The surface this nanobody covers is mostly helical, a mix of hydrophobic side chains and charged ones. It belongs to an RNA polymerase sigma-70 region 4 domain-containing protein from the Patescibacteria group. All structures and binding effects described here come from computation, not experiment.

Target sequence: MSSKANKTVGYLLSLIKSSDKLNAREKDILTGRIKGETLKKIGKRYEVTAERIRQKEEEAILKLKKNIYQLILFSKLDNKINK

Starting nanobody: EVQLLESGGGLVQAGDSLRLSCAASGRTSSLTDMGWFRQAPGKEREFVAAINWIVDSTYYADSVKGRFTISRDNAKNTVYLQMNSLKPEDTAIYYCAASTSLAVLRVQSKGFYRYWGQGTQVTVSS

Co-folded model of the target and the binder:
Amino acid sequence: MSSKANKTVGYLLSLIKSSDKLNAREKDILTGRIKGETLKKIGKRYEVTAERIRQKEEEAILKLKKNIYQLILFSKLDNKINK
Amino acid sequence: EVQLLESGGGLVQAGDSLRLSCAASGRTSSLTDMGWFRQAPGKEREFVAAINWIVDSTYYADSVKGRFTISRDNAKNTVYLQMNSLKPEDTAIYYCAASTSLAVLRVQSKGFYRYWGQGTQVTVSS
Repeated sequence: MSSKANKTVGYLLSLIKSSDKLNAREKDILTGRIKGETLKKIGKRYEVTAERIRQKEEEAILKLKKNIYQLILFSKLDNKINK
Repeated sequence: EVQLLESGGGLVQAGDSLRLSCAASGRTSSLTDMGWFRQAPGKEREFVAAINWIVDSTYYADSVKGRFTISRDNAKNTVYLQMNSLKPEDTAIYYCAASTSLAVLRVQSKGFYRYWGQGTQVTVSS
């Protein structure tokens, strides 16, 4: 179970780093959350409430999910000979 | 606001199979993980299984590993729990849960999940 969670963390961090749709603040928020930072700790860093960070996280997740559709399509094209 | 609607619970005999479904509706665009918890009488609600919808990772409690399979249908915003080789110890109310967070190290924790269904009873007789 814990090794599966670590694999998920690695995949998500890779997707965030490769995204050109997320700005630096959005990447910092998502990366922090994936690594276990609390909403309160991130909120202190940006001088906003924990609830404001939660909202920002949700907005960034939507952007990330749209970006992922593009990455999945590109990966399928790269791999279609072997699949 | 996300609503979760569970179905598929019931009374079965030990060794039988049962399939639970959970349909998510409402503002589902930011969902990250969906999963199942269960609660037997006199016990705390415990993690059963979860699936991450972004990278398709799955997680199982040790007590169900190899017998239960979680899967999803993106087009229907639905997750399924296929429960095989059921035992009386699996008797519980099964709750669907959903998260809109990427704090995935906490995927087996109740606090990771923001939305919960009403629960569906699964009873396994010997």

Residues are numbered sequentially along each chain, without an antibody numbering scheme. Every mutation is in the nanobody, whose three binding loops are CDR1, CDR2 and CDR3. Each mutant is built from and compared with the parent, the best design so far.

## Reshaping CDR2

In CDR2, Ile54 rests on the target's Leu12 and Lys65, and Ser57 hydrogen-bonds to its Thr8. Trp53 and CDR3's Gly111 make no steady contact. What does W53L/I54L/S57T/G111A do?

It is predicted to improve binding and becomes the parent. Leu54 additionally reaches the target's Leu64 and Ile68, while Thr57 keeps the hydrogen bond and packs on Thr8 and Tyr11. Broader hydrophobic contact is a plausible reason, though no single mutation can be credited.

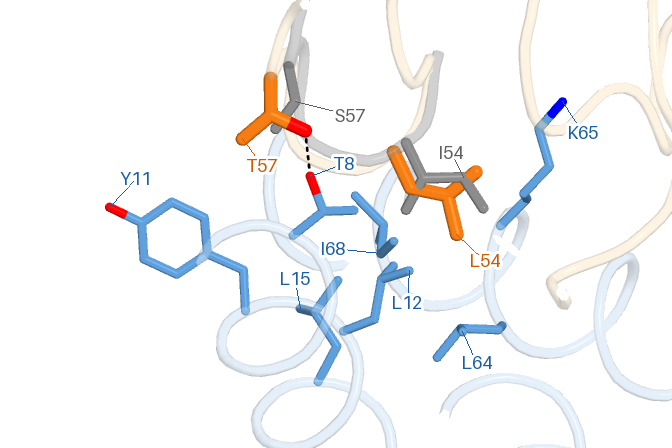
I54L and S57T near the target's Thr8, Tyr11, Leu12 and Ile68, with old side chains gray, new ones orange and target residues blue. The close-ups each come from a single predicted structure, whose polar contacts are dashed; some don't hold up in repeat predictions, and the text doesn't count them.

## Positions 31 and 59

CDR1's Leu31 bonds through its backbone to the target's Lys65. CDR2's Tyr59 lies against the target's Lys4, Ala5 and Thr8, hydrogen-bonding to the last. How does L31I/Y59N fare?

The pair is predicted to improve binding and is carried forward. Ile31 keeps the backbone bond, while Asn59 only brushes the target. The contacts do not explain the gain, but the tyrosine appears dispensable.

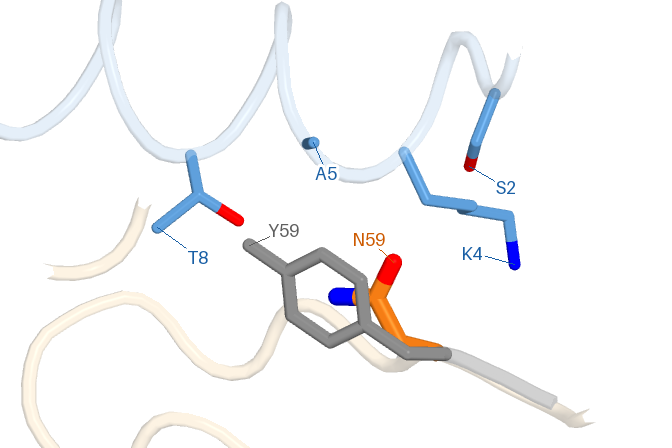
Y59N beside the target's Ser2, Lys4, Ala5 and Thr8.

## Larger side chains in two loops

Val55 sits on the target's Tyr11 and Leu12. In CDR3, Thr100 hydrogen-bonds to the target's Glu58 and Ser101 to its Arg33 and Glu57, both of which Ala103 grazes. What follows from V55L/T100Y/S101N/A103Q?

This mutant is predicted to impair binding severely. Leu55 adds contact with the target's Thr8 and Gln103 with Arg33, but Tyr100 and Asn101 lose the hydrogen bonds. Small hydroxyl side chains probably fit this charged patch better.

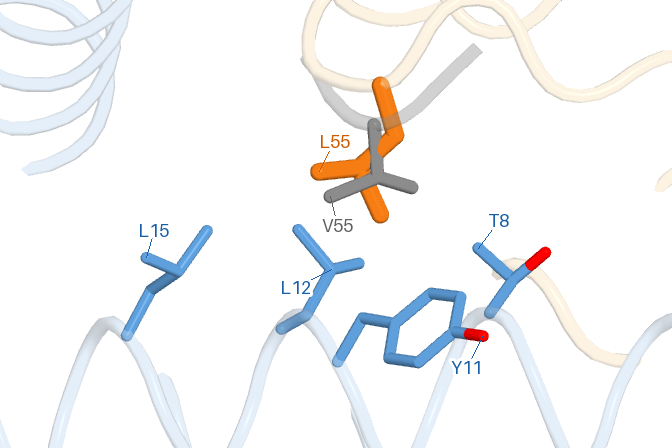
V55L with the target's Thr8, Tyr11, Leu12 and Leu15.

## Tryptophan at 102

Leu102 nestles among the target's Leu12, Leu30, Ile34 and Ile61, and Leu54 covers the neighboring hydrophobic patch. Ser30 skims the target's Glu58, and Thr58 bonds to its Lys4. Where does S30Y/L54S/T58Q/L102W lead?

It is predicted to impair binding greatly. Trp102 reaches further, to the target's Ile16 and Leu64, and Tyr30 meets Glu58 and Leu62. However, Ser54 gives up the leucine's packing, and Val55 and Thr57 lose contacts too. Loosening CDR2 may outweigh anything the rings add.

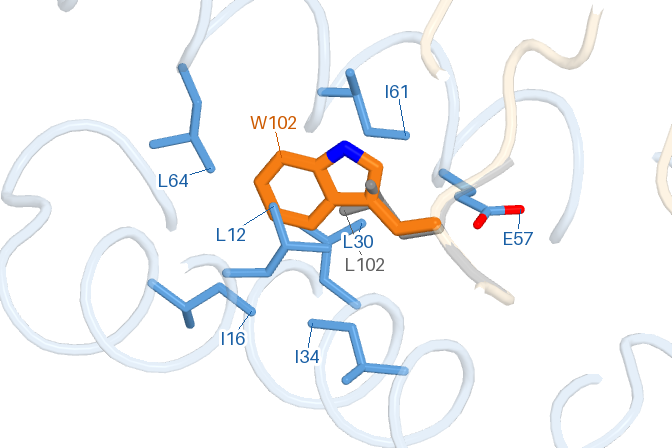
L102W among the target's Leu12, Ile16, Leu30, Ile34, Ile61 and Leu64.

## Positions 55 and 57

Val55 and Thr57 both touch the target's Tyr11, and Thr57 hydrogen-bonds to its Thr8. What happens with V55I/T57R?

The pair is predicted to impair binding sharply. Ile55 keeps the valine's contacts and adds the target's Thr8, whereas Arg57 loses both bond and packing. A long, flexible arginine seems a poor substitute for a compact hydroxyl here.

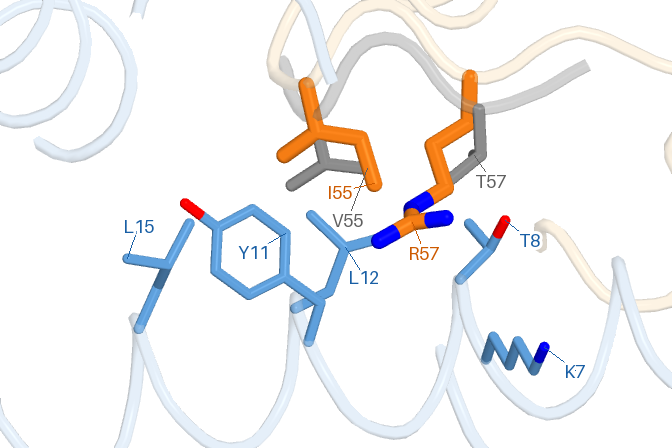
V55I and T57R near the target's Lys7, Thr8, Tyr11 and Leu12.

## Two conservative swaps

The binder's Thr58 hydrogen-bonds to the target's Lys4, and Leu105 leans on the target's Lys35. Does T58S/L105I make a difference?

Yes, it is predicted to impair binding. Ser58 has no steady contact, and Ile105 only grazes the target's Ile34 and Gly36. Either loss could matter, since similar chemistry need not mean similar reach.

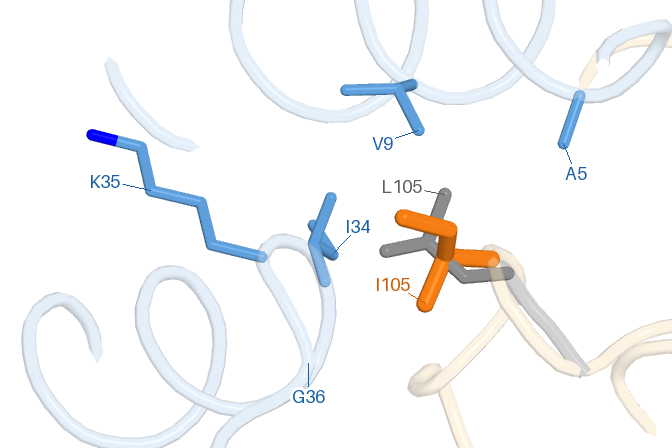
L105I near the target's Val9, Ile34, Lys35 and Gly36.

## At the margins

CDR1's Thr28 lightly touches the target's Lys65, and CDR3's Phe112 has no steady partner. What comes of T28D/F112Y?

These mutations are predicted to improve binding and join the parent. Asp28 lies at the fringe of the target's Leu62 and Lys66, Tyr112 still makes no steady contact, and the binder's Ser30 settles onto Glu58 and Ile61. An acid near lysine may help, although no salt bridge appears.

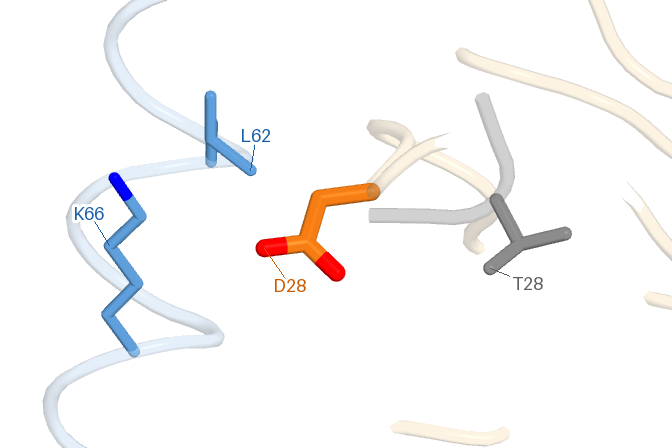
T28D near the target's Leu62 and Lys66, with the old binder laid onto the new pose.

## A ring and a lysine

Leu54 now contacts the target's Leu12, Leu15, Leu64, Lys65 and Ile68, while Ser101 bridges its Arg33 and Glu57. How does L54F/S101K compare?

It is predicted to impair binding heavily. Phe54 keeps every contact and adds the target's Ile61. Lys101, though, trades its hydrogen bonds for a positive charge beside Arg33, and the binder's Thr100 loses its bond to Glu58. The disrupted polar patch is the likelier cause.

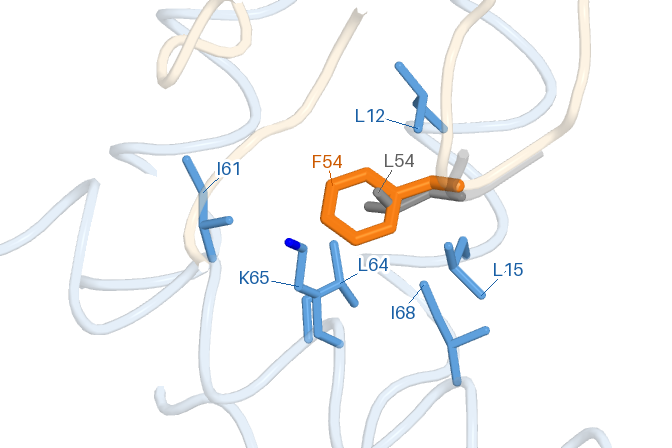
L54F amid the target's Leu12, Leu15, Ile61, Leu64, Lys65 and Ile68.

## Histidine and prolines in CDR3

Ser29 makes a backbone bond to the target's Lys65. Leu102 occupies its hydrophobic pocket, Ala103 skirts the target's Arg33, and Leu105 now touches its Met1. What about S29A/L102H/A103P/L105P?

The mutant is predicted to impair binding drastically, and no reliable bound arrangement emerges. Histidine is more polar than leucine and prolines constrain the backbone, so either could unsettle CDR3, but there are no contacts to confirm this.

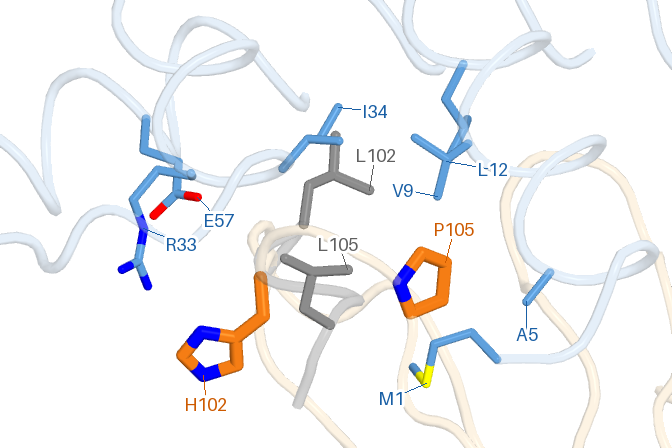
L102H and L105P with the target's Met1, Val9, Leu12, Arg33 and Ile34.

## Positions 55 and 58

Val55 rests on the target's Tyr11 and Leu12, while the binder's Thr58 now only grazes the target's Lys4. What does V55I/T58E change?

It is predicted to leave binding about the same, so the parent stays. Ile55 again adds the target's Thr8, and Glu58 of the binder hardly engages Lys4. Isoleucine thus looks tolerable, which points to arginine as the problem in V55I/T57R.

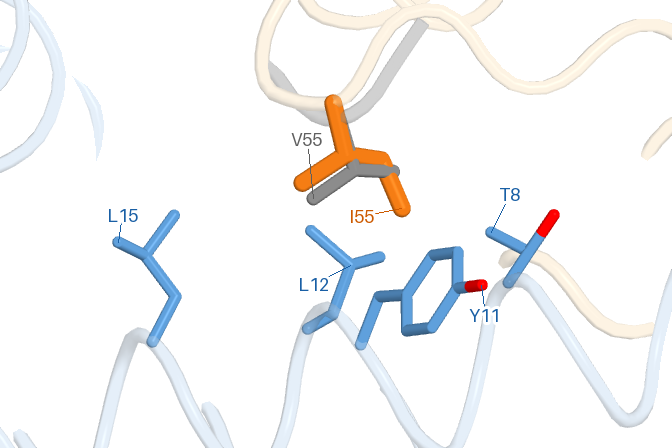
V55I against the target's Thr8, Tyr11, Leu12 and Leu15.

## Rings at 52 and 105

CDR2's Asn52 sits at the edge of the target's Thr8 and Leu12, and Leu105 contacts its Met1. What is the effect of N52F/L105H?

The combination is predicted to impair binding strongly. Phe52 packs on the target's Thr8 and Leu12, and His105 on Gly36, but the binder's Leu54 and Val55 both lose Leu12. The phenylalanine may crowd out its own neighbors.

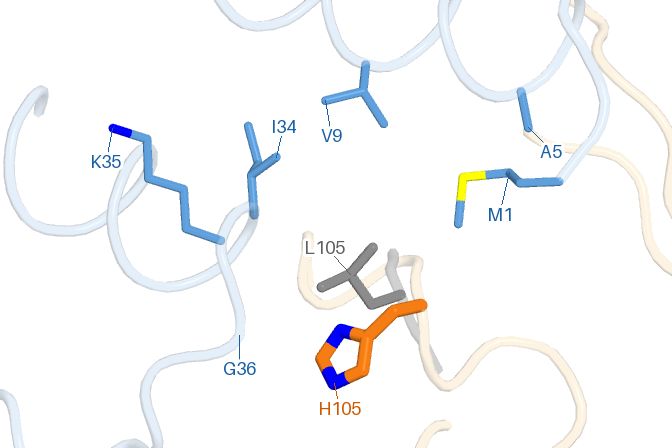
L105H near the target's Met1, Val9, Lys35 and Gly36.

## Positions 29 and 103

Ser29 holds the target's Lys65 through its backbone, and Ala103 lies just within reach of the target's Arg33 and Glu57. How does S29I/A103D do?

It is predicted to impair binding severely, leaving no trustworthy model of the complex. An aspartate could be drawn to the arginine or repelled by the glutamate, and the cause remains unresolved.

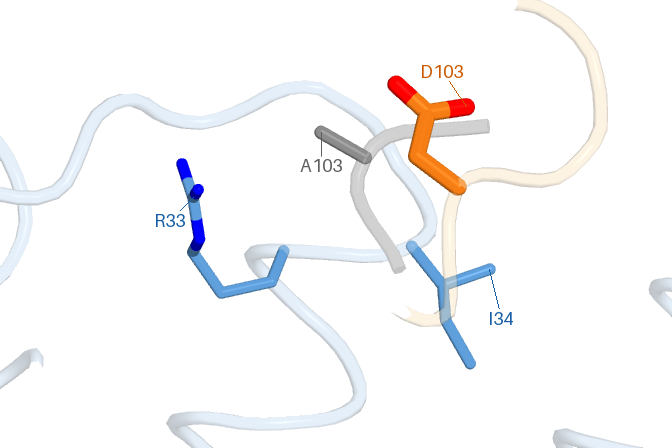
A103D beside the target's Arg33 and Ile34.

## Charges around the target's Glu58

Ser30 packs against the target's Glu58 and Ile61, and Thr100 hydrogen-bonds to that same glutamate. What results from S30D/T100R?

The two are predicted to impair binding. Asp30 puts a negative charge near the glutamate, while Arg100 hardly touches it and forms no salt bridge. Repulsion and the lost hydrogen bond may both contribute.

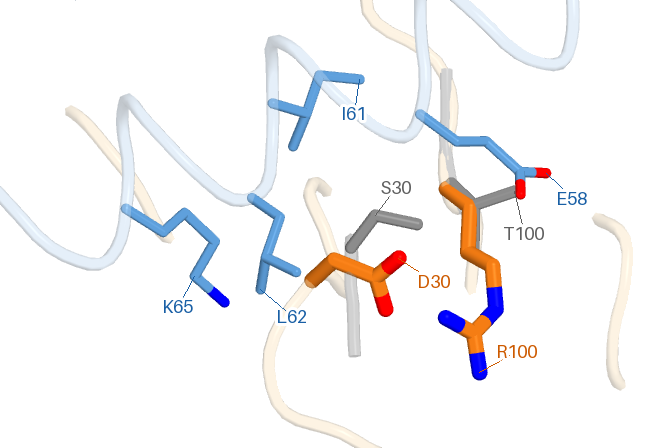
S30D and T100R near the target's Glu58, Ile61, Leu62 and Lys65.

## Changes in all three loops

Ile31 bonds to the target's Lys65 and Thr100 to its Glu58, while Leu54 and Val55 share its Leu12. How does I31Q/L54V/V55L/T100N turn out?

This set is predicted to impair binding greatly. Gln31 and Asn100 preserve the bonds, and Leu55 adds the target's Thr8. Val54, however, retains only Leu12 and Ile68, and the binder's Thr57 loses its packing. Valine is probably too short to span the patch.

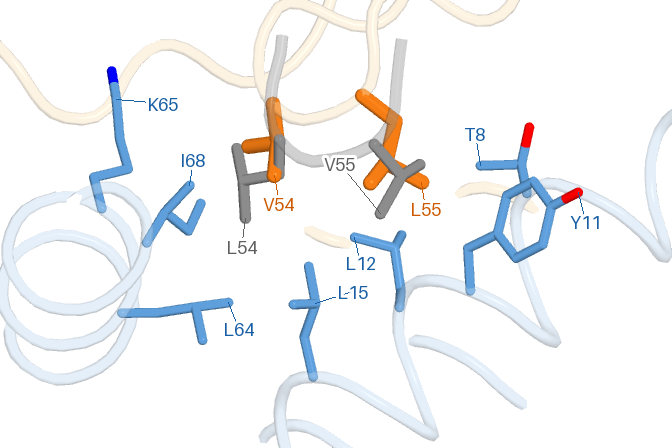
L54V and V55L with the target's Tyr11, Leu12, Leu15, Leu64 and Ile68.

## Valine and proline

Thr57 bonds to the target's Thr8 and packs on its Tyr11, while Ala103 makes only glancing contacts. What does T57V/A103P bring?

It is predicted to impair binding steeply. Val57 resembles threonine in shape but lacks the hydroxyl, and it scarcely meets the target's Thr8. Pro103 takes up contact with Leu12 as the binder's Leu102 loses it. Either disturbance could be responsible.

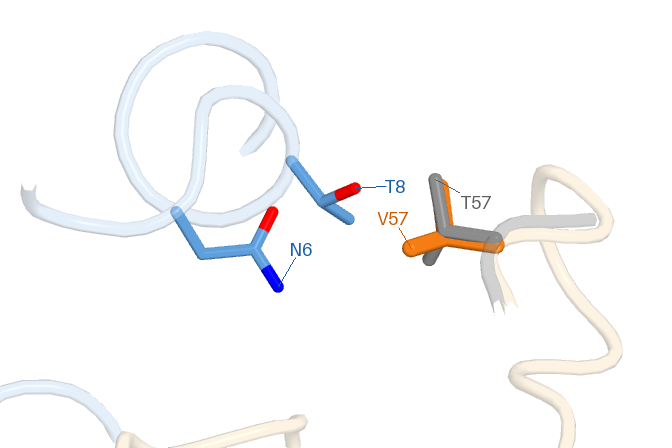
T57V near the target's Asn6 and Thr8, with the old binder laid onto the new pose.

## Basic residues at 57 and 105

Val55 and Thr57 flank the target's Tyr11. Thr57 also bonds to the target's Thr8, Ser101 bonds to its Arg33 and Glu57, and Leu105 touches its Met1. How does V55I/T57R/S101A/L105K fare?

The mutant is predicted to impair binding sharply. Ile55 keeps its packing, and Lys105 gains a bond to the backbone of the target's Lys35. That apparently cannot offset the hydrogen bonds surrendered by Arg57 and Ala101.

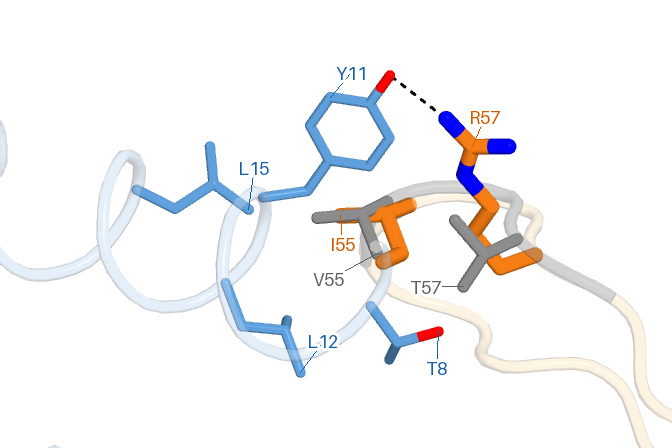
V55I and T57R beside the target's Thr8, Tyr11, Leu12 and Leu15.

## Positions 54 and 55

Leu54 stretches from the target's Leu12 to its Ile68, with Val55 alongside on Tyr11 and Leu12. What happens with L54I/V55N?

The pair is predicted to impair binding. Asn55 gains a hydrogen bond to the target's Thr8 but leaves Leu12, the only residue Ile54 still packs on. Isoleucine also covered less in the starting design, suggesting that leucine's branching suits this patch better.

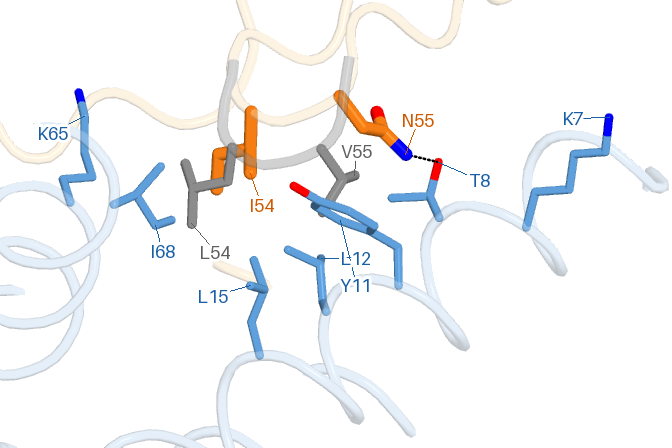
L54I and V55N near the target's Thr8, Tyr11, Leu12, Lys65 and Ile68.

## Positions 101 and 102

Ser101 bonds to the target's Arg33 and Glu57. Leu102 sits among the target's Leu12, Leu30, Ile34 and Ile61, its backbone bonded to Glu57. What does S101G/L102K do?

It is predicted to impair binding drastically, with no dependable placement on the target. Removing a hydroxyl while putting a charge into a hydrophobic pocket plausibly undoes CDR3's hold.

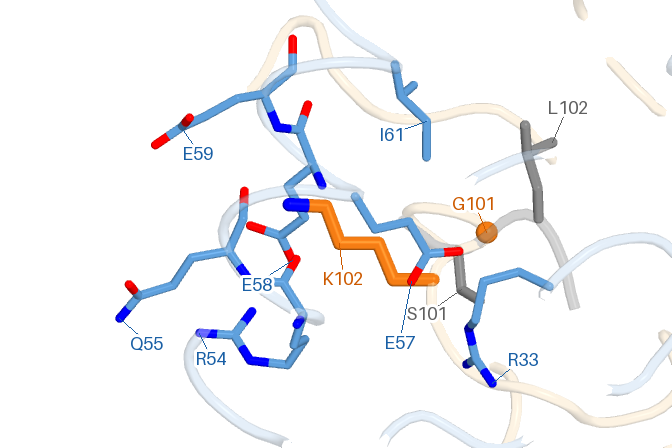
L102K and S101G near the target's Arg33, Glu57, Glu58 and Ile61, with the mutant laid onto the parent's pose.

## What this target wants

The best design combines W53L/I54L/S57T/G111A, L31I/Y59N and T28D/F112Y. It is predicted to bind far better than the start, with a confidently modelled interface.

Final nanobody: EVQLLESGGGLVQAGDSLRLSCAASGRDSSITDMGWFRQAPGKEREFVAAINLLVDTTNYADSVKGRFTISRDNAKNTVYLQMNSLKPEDTAIYYCAASTSLAVLRVQSKAYYRYWGQGTQVTVSS

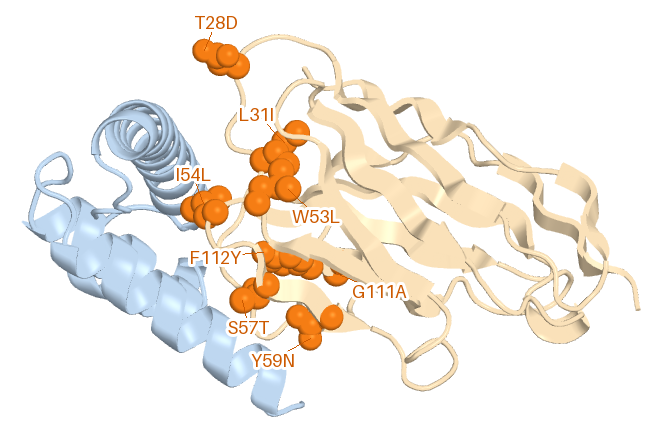
The final complex, with the target pale blue, the binder pale orange and side chains that differ from the start as orange spheres.

The predictions favor two hydrophobic anchors that meet at the target's Leu12: Leu54, extending to Leu15, Leu64 and Ile68, and Leu102, reaching Leu30, Ile34 and Ile61. Valine or isoleucine at binder position 55 covers the target's Tyr11, and the binder's Val104, never varied, adds packing on Thr8 and Leu12.

Around this core, they favor small hydroxyl side chains: Thr57 for the target's Thr8, Thr100 for its Glu58, and Ser101 between its Arg33 and Glu57. CDR1 holds the target's Lys65 through backbone bonds from positions 29 and 31.

They disfavor shortening binder residue 54, making 102 polar, adding bulk at 52, putting proline in CDR3, and placing like charges beside the target's Arg33 or Glu58. Because mutations always came in groups, these preferences are inferences. Still, added contacts repeatedly failed to help when the existing packing and hydrogen bonds were lost.